A binder for this site on a DUF86 domain-containing protein from Methanobacteriaceae faced a problem of mixed chemistry. The largely helical surface set aromatic and aliphatic side chains beside charged ones, and while burying the former is generally favorable, taking the latter out of water is costly. Every structure and outcome described here was computed, and none came from a binding experiment.

Target sequence: MSDNKSNSAKNELPPISPEALSSFQENSTTLIKETVSRSLKHYHEVEHHGENAPQILTTGLEFTTKMLEAAMSMGEVSLLEDELKWAKDRLPHDGVKMKQVLHRFKIYRDVIQETLPSEYATEITAFMDWMINYQQAMIE

Starting minibinder, 68 residues: MRRAFREFFRAFRKIARSADPDDYLYYLAAVVRFVERFIELGYDDPEARDFLRDVKAELAEERRRRRR

Structure prediction before any mutation:
């Protein structure tokens, strides 16, 4: 509603509805498993992580999922921003390239949109789009 | 809201402890940073500070363990 805008408000995105949060939480395992499955079709993940790629991706997505839950429930994208900046500066690199992380976020967004009822997915993908745009900007 | 904080903190720590040993220190540090940011946003209460202290201690102990 008051998403318009530009508003210099402290938070750019409002907290998601309790119903959207519940839907996200109920489906988290499915969202993560499908995202990992699609991500592994890209051979580069195996080259970076070897035989443990499924487990490594799963743990990373579990962490991302909880970070996203916190940000969405509070309406605080700054929680996401801080973690993304921290990861960029801290990763010893980068065996995981920022572009691979970006592609994984895009897959996760698509899985959310395909899996959850559309009205709840809309609220959640607003946060994922923010993350994707932020990550893209750090690469460019 | 207070119950949600505790749930998030516990979940983050559990994920870190479940990680591959090579990633454990990374995730513990990420948890520390997340809780620090949480407090900086104004959610500074004794429970958050106690959790932060505990996770920092776990991180320091694991760093010492790996030096042996």
């Amino acid at each position: 509603m008051s998403d318009n805008k530009s508003n210099s408000a402290k938070n750019e995105l409002p907290p998601i509805s309790p119903e959207a949060l519940s839907s996200f939480q109920e489906n988290s395992t499915t969202l993560i498993k499908e995202t990992v499955s699609r991500s592994l079709k890209h051979y580069h993940e195996v080259e970076h992580h070897g035989e443990n790629a499924p487990q490594i991706l799963t743990t990373g997505l579990e962490f991302t999922t909880k970070m996203l839950e916190a940000a969405m429930s509070m309406g605080e994208v700054s929680l996401l921003e801080d973690e993304l900046k921290w990861a960029k500066d801290r990763l010893p690199h980068d065996g995981v390239k920022m572009k691979q992380v970006l592609h994984r976020f895009k897959i996760y967004r698509d899985v959310i949109q395909e899996t959850l009822p559309s009205e709840y997915a809309t609220e959640i993908t607003a946060f994922m789009d923010w993350m994707i745009n932020y990550q893209q900007a750090m690469i460019e | 809201m207070r119950r949600a904080f505790r749930e998030f903190f516990r979940a983050f720590r559990k994920i870190a402890r479940s990680a591959d040993p090579d990633d454990y220190l990374y995730y513990l540090a990420a948890v520390v940073r997340f809780v620090e940011r949480f407090i900086e946003l104004g959610y500074d209460d004794p429970e958050a500070r106690d959790f932060l202290r505990d996770v920092k201690a776990e991180l320091a102990e694991e760093r010492r363990r790996r030096r042996r």

Each mutant was made from, and compared with, the best design up to that point, called the baseline.

## Mutant 1

F8M with F34H ranked lower than the starting design, which remained the baseline. Binder Met8 kept target Ala70 but lost Glu69. His34 hydrogen-bonded to target Glu83 and reached Phe63, while giving up Ala70 and Leu79. Lost packing may have outweighed the gains, though neither change was tested alone.

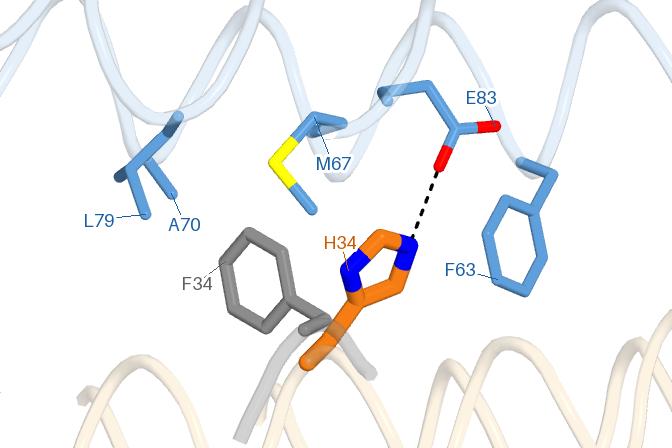
F34H near target Phe63, Met67 and Glu83, with the old side chain gray, the new one orange and target residues blue. Here and below, any dashes link polar atoms that lie close in one sampled model; only those that persist from model to model count as bonds in the text.

## Mutant 2

With S18T, A19S and R37Q, computed binding went down. Binder positions 18 and 19 had little contact before or after. Arg37 had lain against target Leu79 and Asp82, whereas Gln37 kept only the leucine, suggesting that a positive charge near the aspartate was useful.

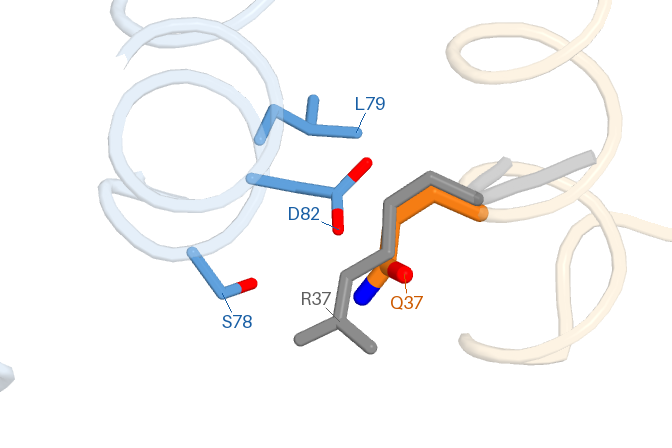
R37Q beside target Ser78, Leu79 and Asp82.

## Mutant 3

The pair I15V and D20S ranked lower. Binder Val15 met target Glu62 and Phe63 just as isoleucine had, and position 20 made no lasting contact either way. The contacts left the drop unexplained.

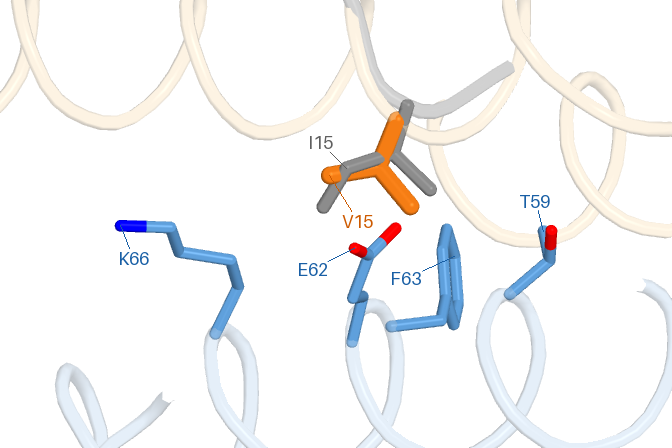
I15V with target Glu62 and Phe63.

## Mutant 4

F34H, R37N and L41Y sent computed binding far down. Binder His34 again traded target Ala70 and Leu79 for Phe63, Asn37 hydrogen-bonded to target Asp82 but left Leu79, and Tyr41 stayed on that leucine. Polar side chains probably made a poorer cover for this hydrophobic patch, despite their hydrogen bonds.

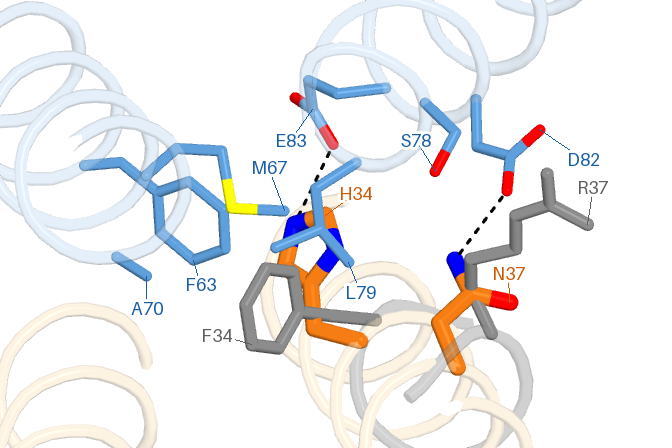
F34H and R37N among target Met67, Leu79, Asp82 and Glu83.

## Mutant 5

The mutant carrying I15R, Y26R and R37Y ranked far lower. It could not be placed reliably on the target, so its contacts were unknown. In the baseline, Ile15 rested on target Glu62 and Phe63, and Tyr26 on Trp86; bringing charges into these aromatic contacts may have been costly.

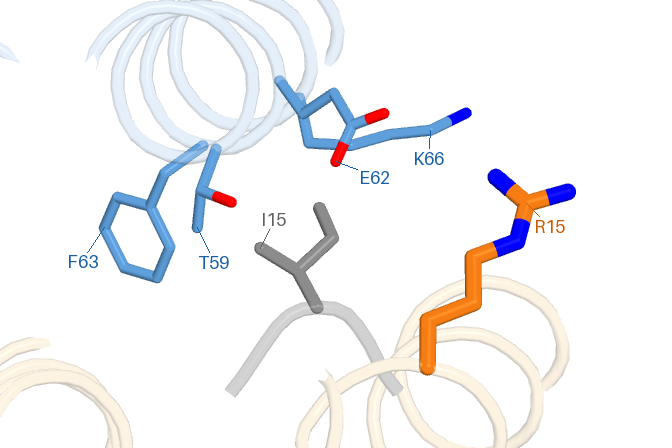
I15R laid onto the baseline pose, near target Glu62, Phe63 and Lys66.

## Mutant 6

After Y27E, V31I and L41I, computed binding fell steeply, and no dependable binding mode emerged. Binder Tyr27 had packed against target Thr59 and Phe63 and hydrogen-bonded to the Gly60 backbone. Replacing that ring with a carboxylate seemed the likeliest cause, although the two milder changes could have contributed.

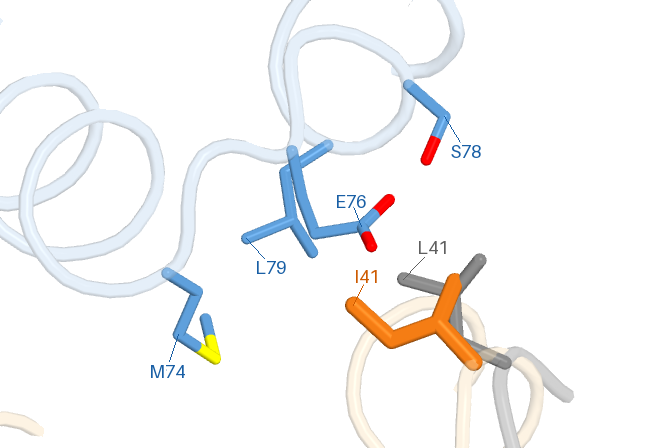
L41I near target Met74, Glu76 and Leu79.

## Mutant 7

A30P and R37I together ranked far lower, leaving the binder's placement uncertain. Its Ala30 had nestled against target Phe63 and Trp86. Proline lacks the backbone hydrogen that a helix needs and may have distorted helix 2, while Ile37 removed the charge beside target Asp82.

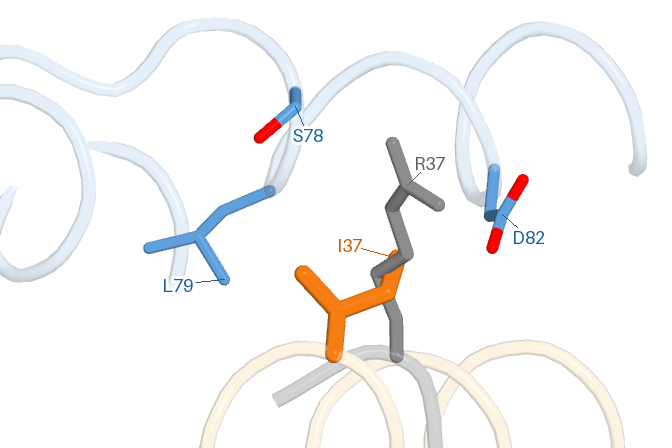
R37I with target Ser78, Leu79 and Asp82.

## Mutant 8

F12A with F34I left computed binding about level, and the baseline stayed. Binder Ala12 kept target Phe63 but lost Lys66 and Met67, while Ile34 touched only Phe63 and Met67. The contacts did not explain why losing two rings cost so little, though both replacements were at least nonpolar.

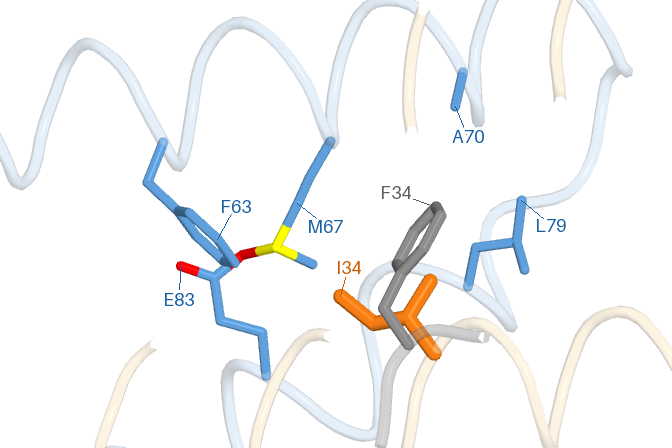
F34I among target Phe63, Met67, Ala70 and Leu79.

## Mutant 9

On its own, D23V ranked lower. Binder Asp23 had only grazed target Ile56, and valine found no stable partner, so contacts offered little explanation. Aspartate often stabilizes the beginning of a helix, a role valine might have filled poorly.

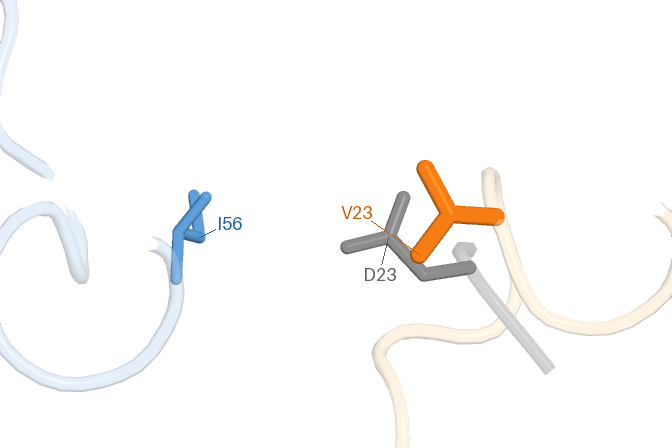
D23V near target Ile56.

## Mutant 10

Combining A19L and A30G drove computed binding far down, with no trustworthy model of the complex. Binder Ala19 had merely brushed target Thr59. Glycine at 30 removed the methyl group facing target Phe63 and Trp86 and may have loosened the helix, but the larger Leu19 could also have interfered.

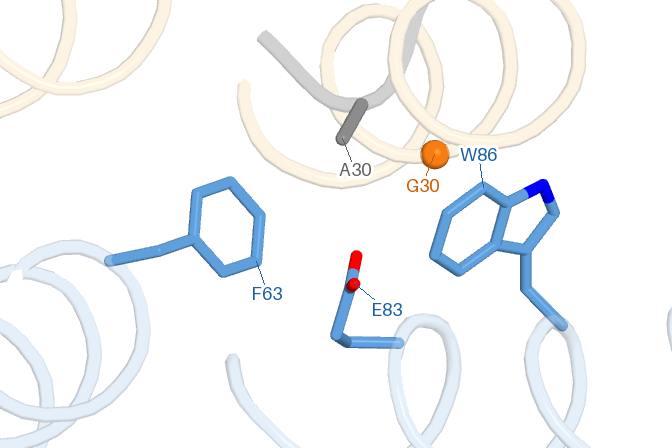
A30G facing target Phe63, Glu83 and Trp86.

## Mutant 11

F12D, S18L and L41Q ranked far lower, and the binder had no well-defined position. Its Phe12 had covered target Phe63, Lys66 and Met67, and Leu41 had met Leu79. Since alanine at 12 was tolerated in mutant 8, added polarity seemed a better explanation than lost bulk.

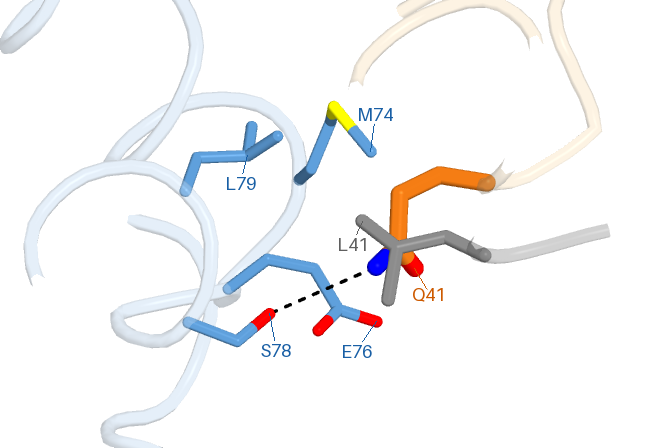
L41Q beside target Met74, Glu76 and Leu79.

## Mutant 12

Under A30G, F34A and F38Y, computed binding went down. Binder Gly30 lost target Trp86 and scarcely reached Phe63, Ala34 retained only Met67, and Tyr38 stayed on Met74. Binder Leu41 also came off target Leu79. The smaller side chains probably left the face of helix 2 underpacked.

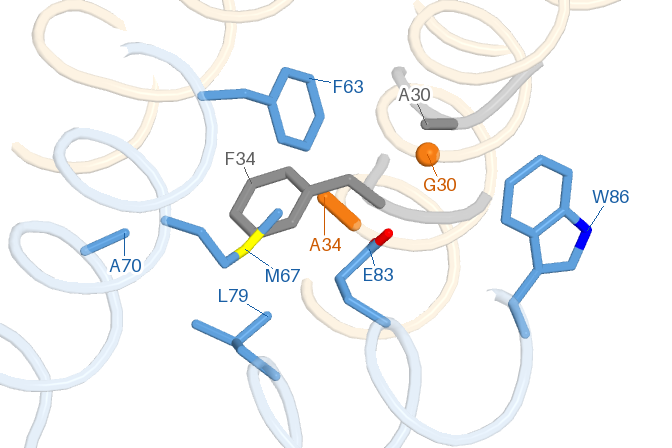
F34A and A30G with target Phe63, Met67, Leu79 and Trp86.

## Mutant 13

The single change R33Q ranked lower. Binder Arg33 had formed a salt bridge with target Asp82 and leaned on Trp86. Glutamine still touched both but could not pair charges, which pointed to the salt bridge as the important loss.

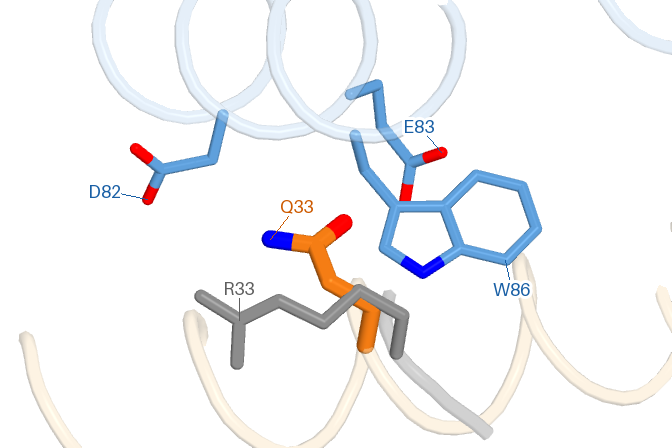
R33Q next to target Asp82 and Trp86.

## Mutant 14

R63E ranked higher and became the new baseline. This binder position lay in helix 3, with no persistent target contact as either residue, so contacts did not account for the gain. Reducing charge repulsion in the binder's arginine-rich tail was one possible reason.

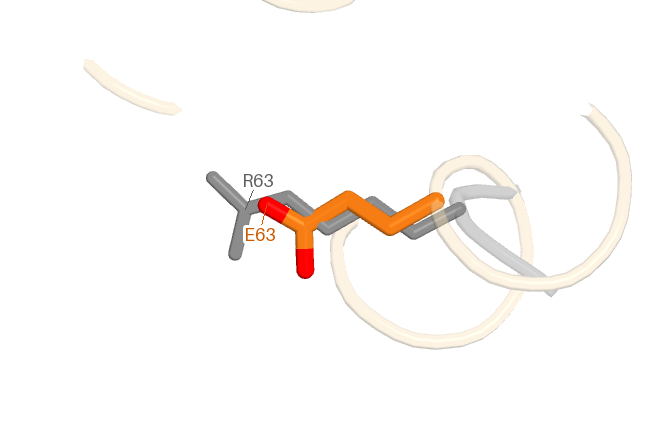
R63E, with no target residue close enough to be drawn.

## Mutant 15

Adding A11L and F12Y brought computed binding sharply down. Binder Leu11 remained on target Lys66, but Tyr12 lost the phenylalanine's hold on Phe63, Lys66 and Met67. The hydroxyl may have been hard to bury, or the bulkier leucine may have shifted helix 1. A new salt bridge from binder Arg37 to target Asp82 did not compensate.

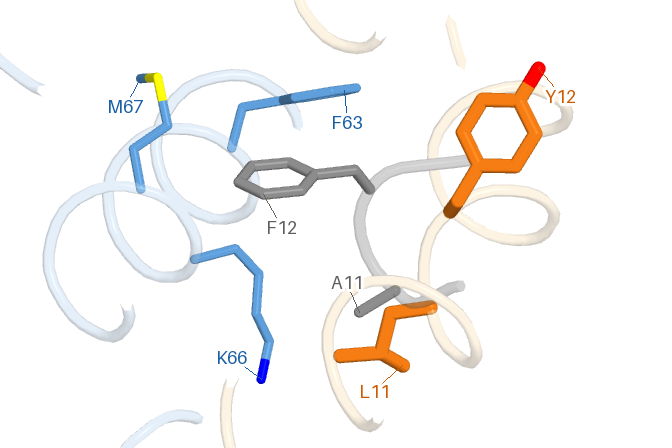
F12Y and A11L near target Phe63, Lys66 and Met67.

## Mutant 16

With D20I and R37K, computed binding went up, and both changes joined the baseline. In the binder's loop, Asp20 had by then acquired a hydrogen bond to target Asn52; Ile20 instead packed against Gln55 and Ile56, and binder Ser18 gained a backbone hydrogen bond to Gln55. Lys37 preserved the positive charge and the contacts with target Leu79 and Asp82, adding Ser78. Either change could have supplied the benefit.

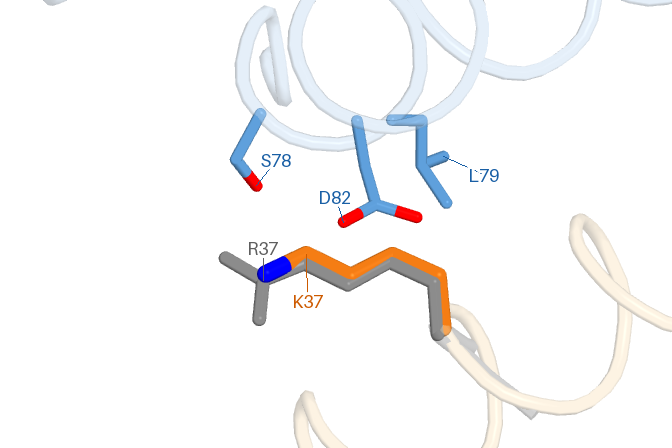
R37K alongside target Ser78, Leu79 and Asp82.

## Mutant 17

F8I, V31I and F34L ranked higher, and all three were carried forward. Binder Ile8 kept target Glu69 and Ala70 but lost Lys66, while position 31 still only skimmed Phe63. Leu34 retained target Met67, Leu79 and the backbone hydrogen bond to Glu83, and added packing on Phe63 and Glu83. Elsewhere, binder Phe5 gained target Ser73, and Leu41 gained Met74. Aliphatic side chains may have let the helices seat more closely.

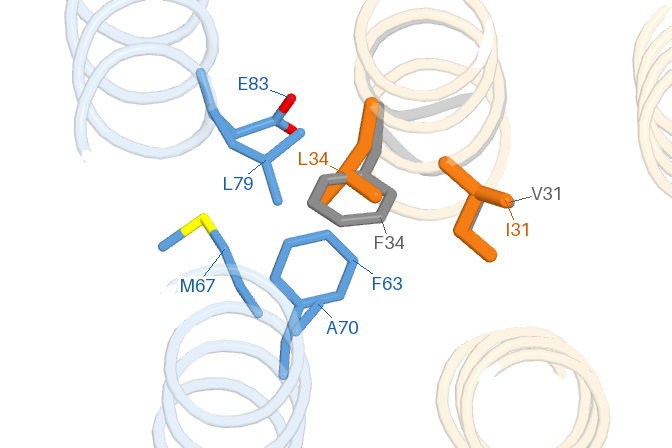
F34L and V31I among target Phe63, Met67, Leu79 and Glu83.

## Mutant 18

F5A, I8V and I15H pulled computed binding far down. Binder Ala5 no longer reached target Ser73 or Met74, Val8 exchanged Ala70 for Lys66, and His15 kept Glu62 but lost Phe63. Binder Leu34 also left target Met67. Together, the changes appeared to strip too much hydrophobic packing from helix 1.

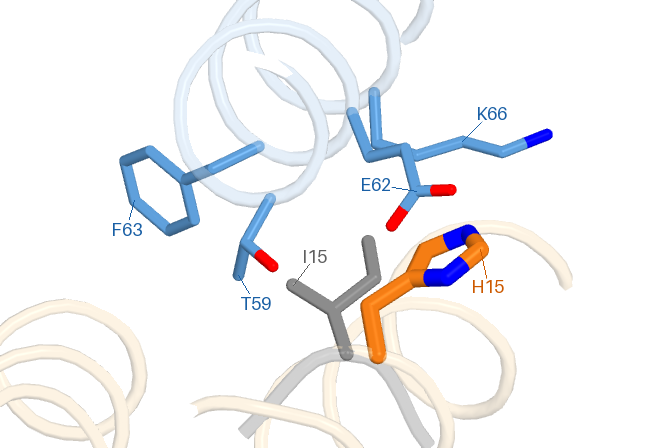
I15H with target Glu62 and Phe63.

## What the predictions favored

The best design was mutant 17, which ranked far higher than the start and carried F8I, D20I, V31I, F34L, R37K and R63E.

Final sequence: MRRAFREIFRAFRKIARSAIPDDYLYYLAAIVRLVEKFIELGYDDPEARDFLRDVKAELAEEERRRRR

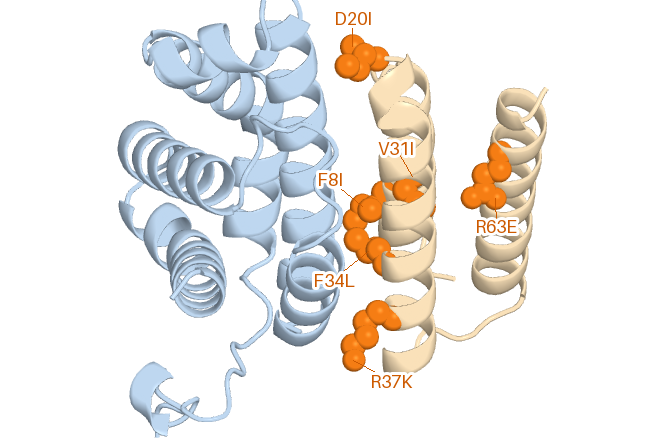
The final complex, with the target pale blue, the binder pale orange and side chains that differ from the start as orange spheres.

The predictions favored a hydrophobic face spanning two binder helices. On helix 1, Phe5, Ile8, Phe12 and Ile15 covered the target from Glu62 to Met74. On helix 2, Tyr26, Tyr27 and the small Ala30 met target Phe63 and Trp86, while Leu34, Phe38 and Leu41 covered target Met67, Met74 and Leu79. Fit seemed to matter more than size, since the best design had aliphatic residues in place of rings at 8 and 34.

Around that core, the favored binder had positive side chains at 33 and 37 near target Asp82, isoleucine at 20 against target Gln55 and Ile56, and aspartate at 23, which ended up hydrogen-bonded to target His93. Away from the interface, glutamate was preferred to arginine at binder position 63.

Mostly on the evidence of combined changes, the predictions argued against polar or charged residues at binder positions 12, 15 and 34, charges in place of the tyrosines at 26 and 27, glycine or proline at 30, and neutral residues at 33 or 37.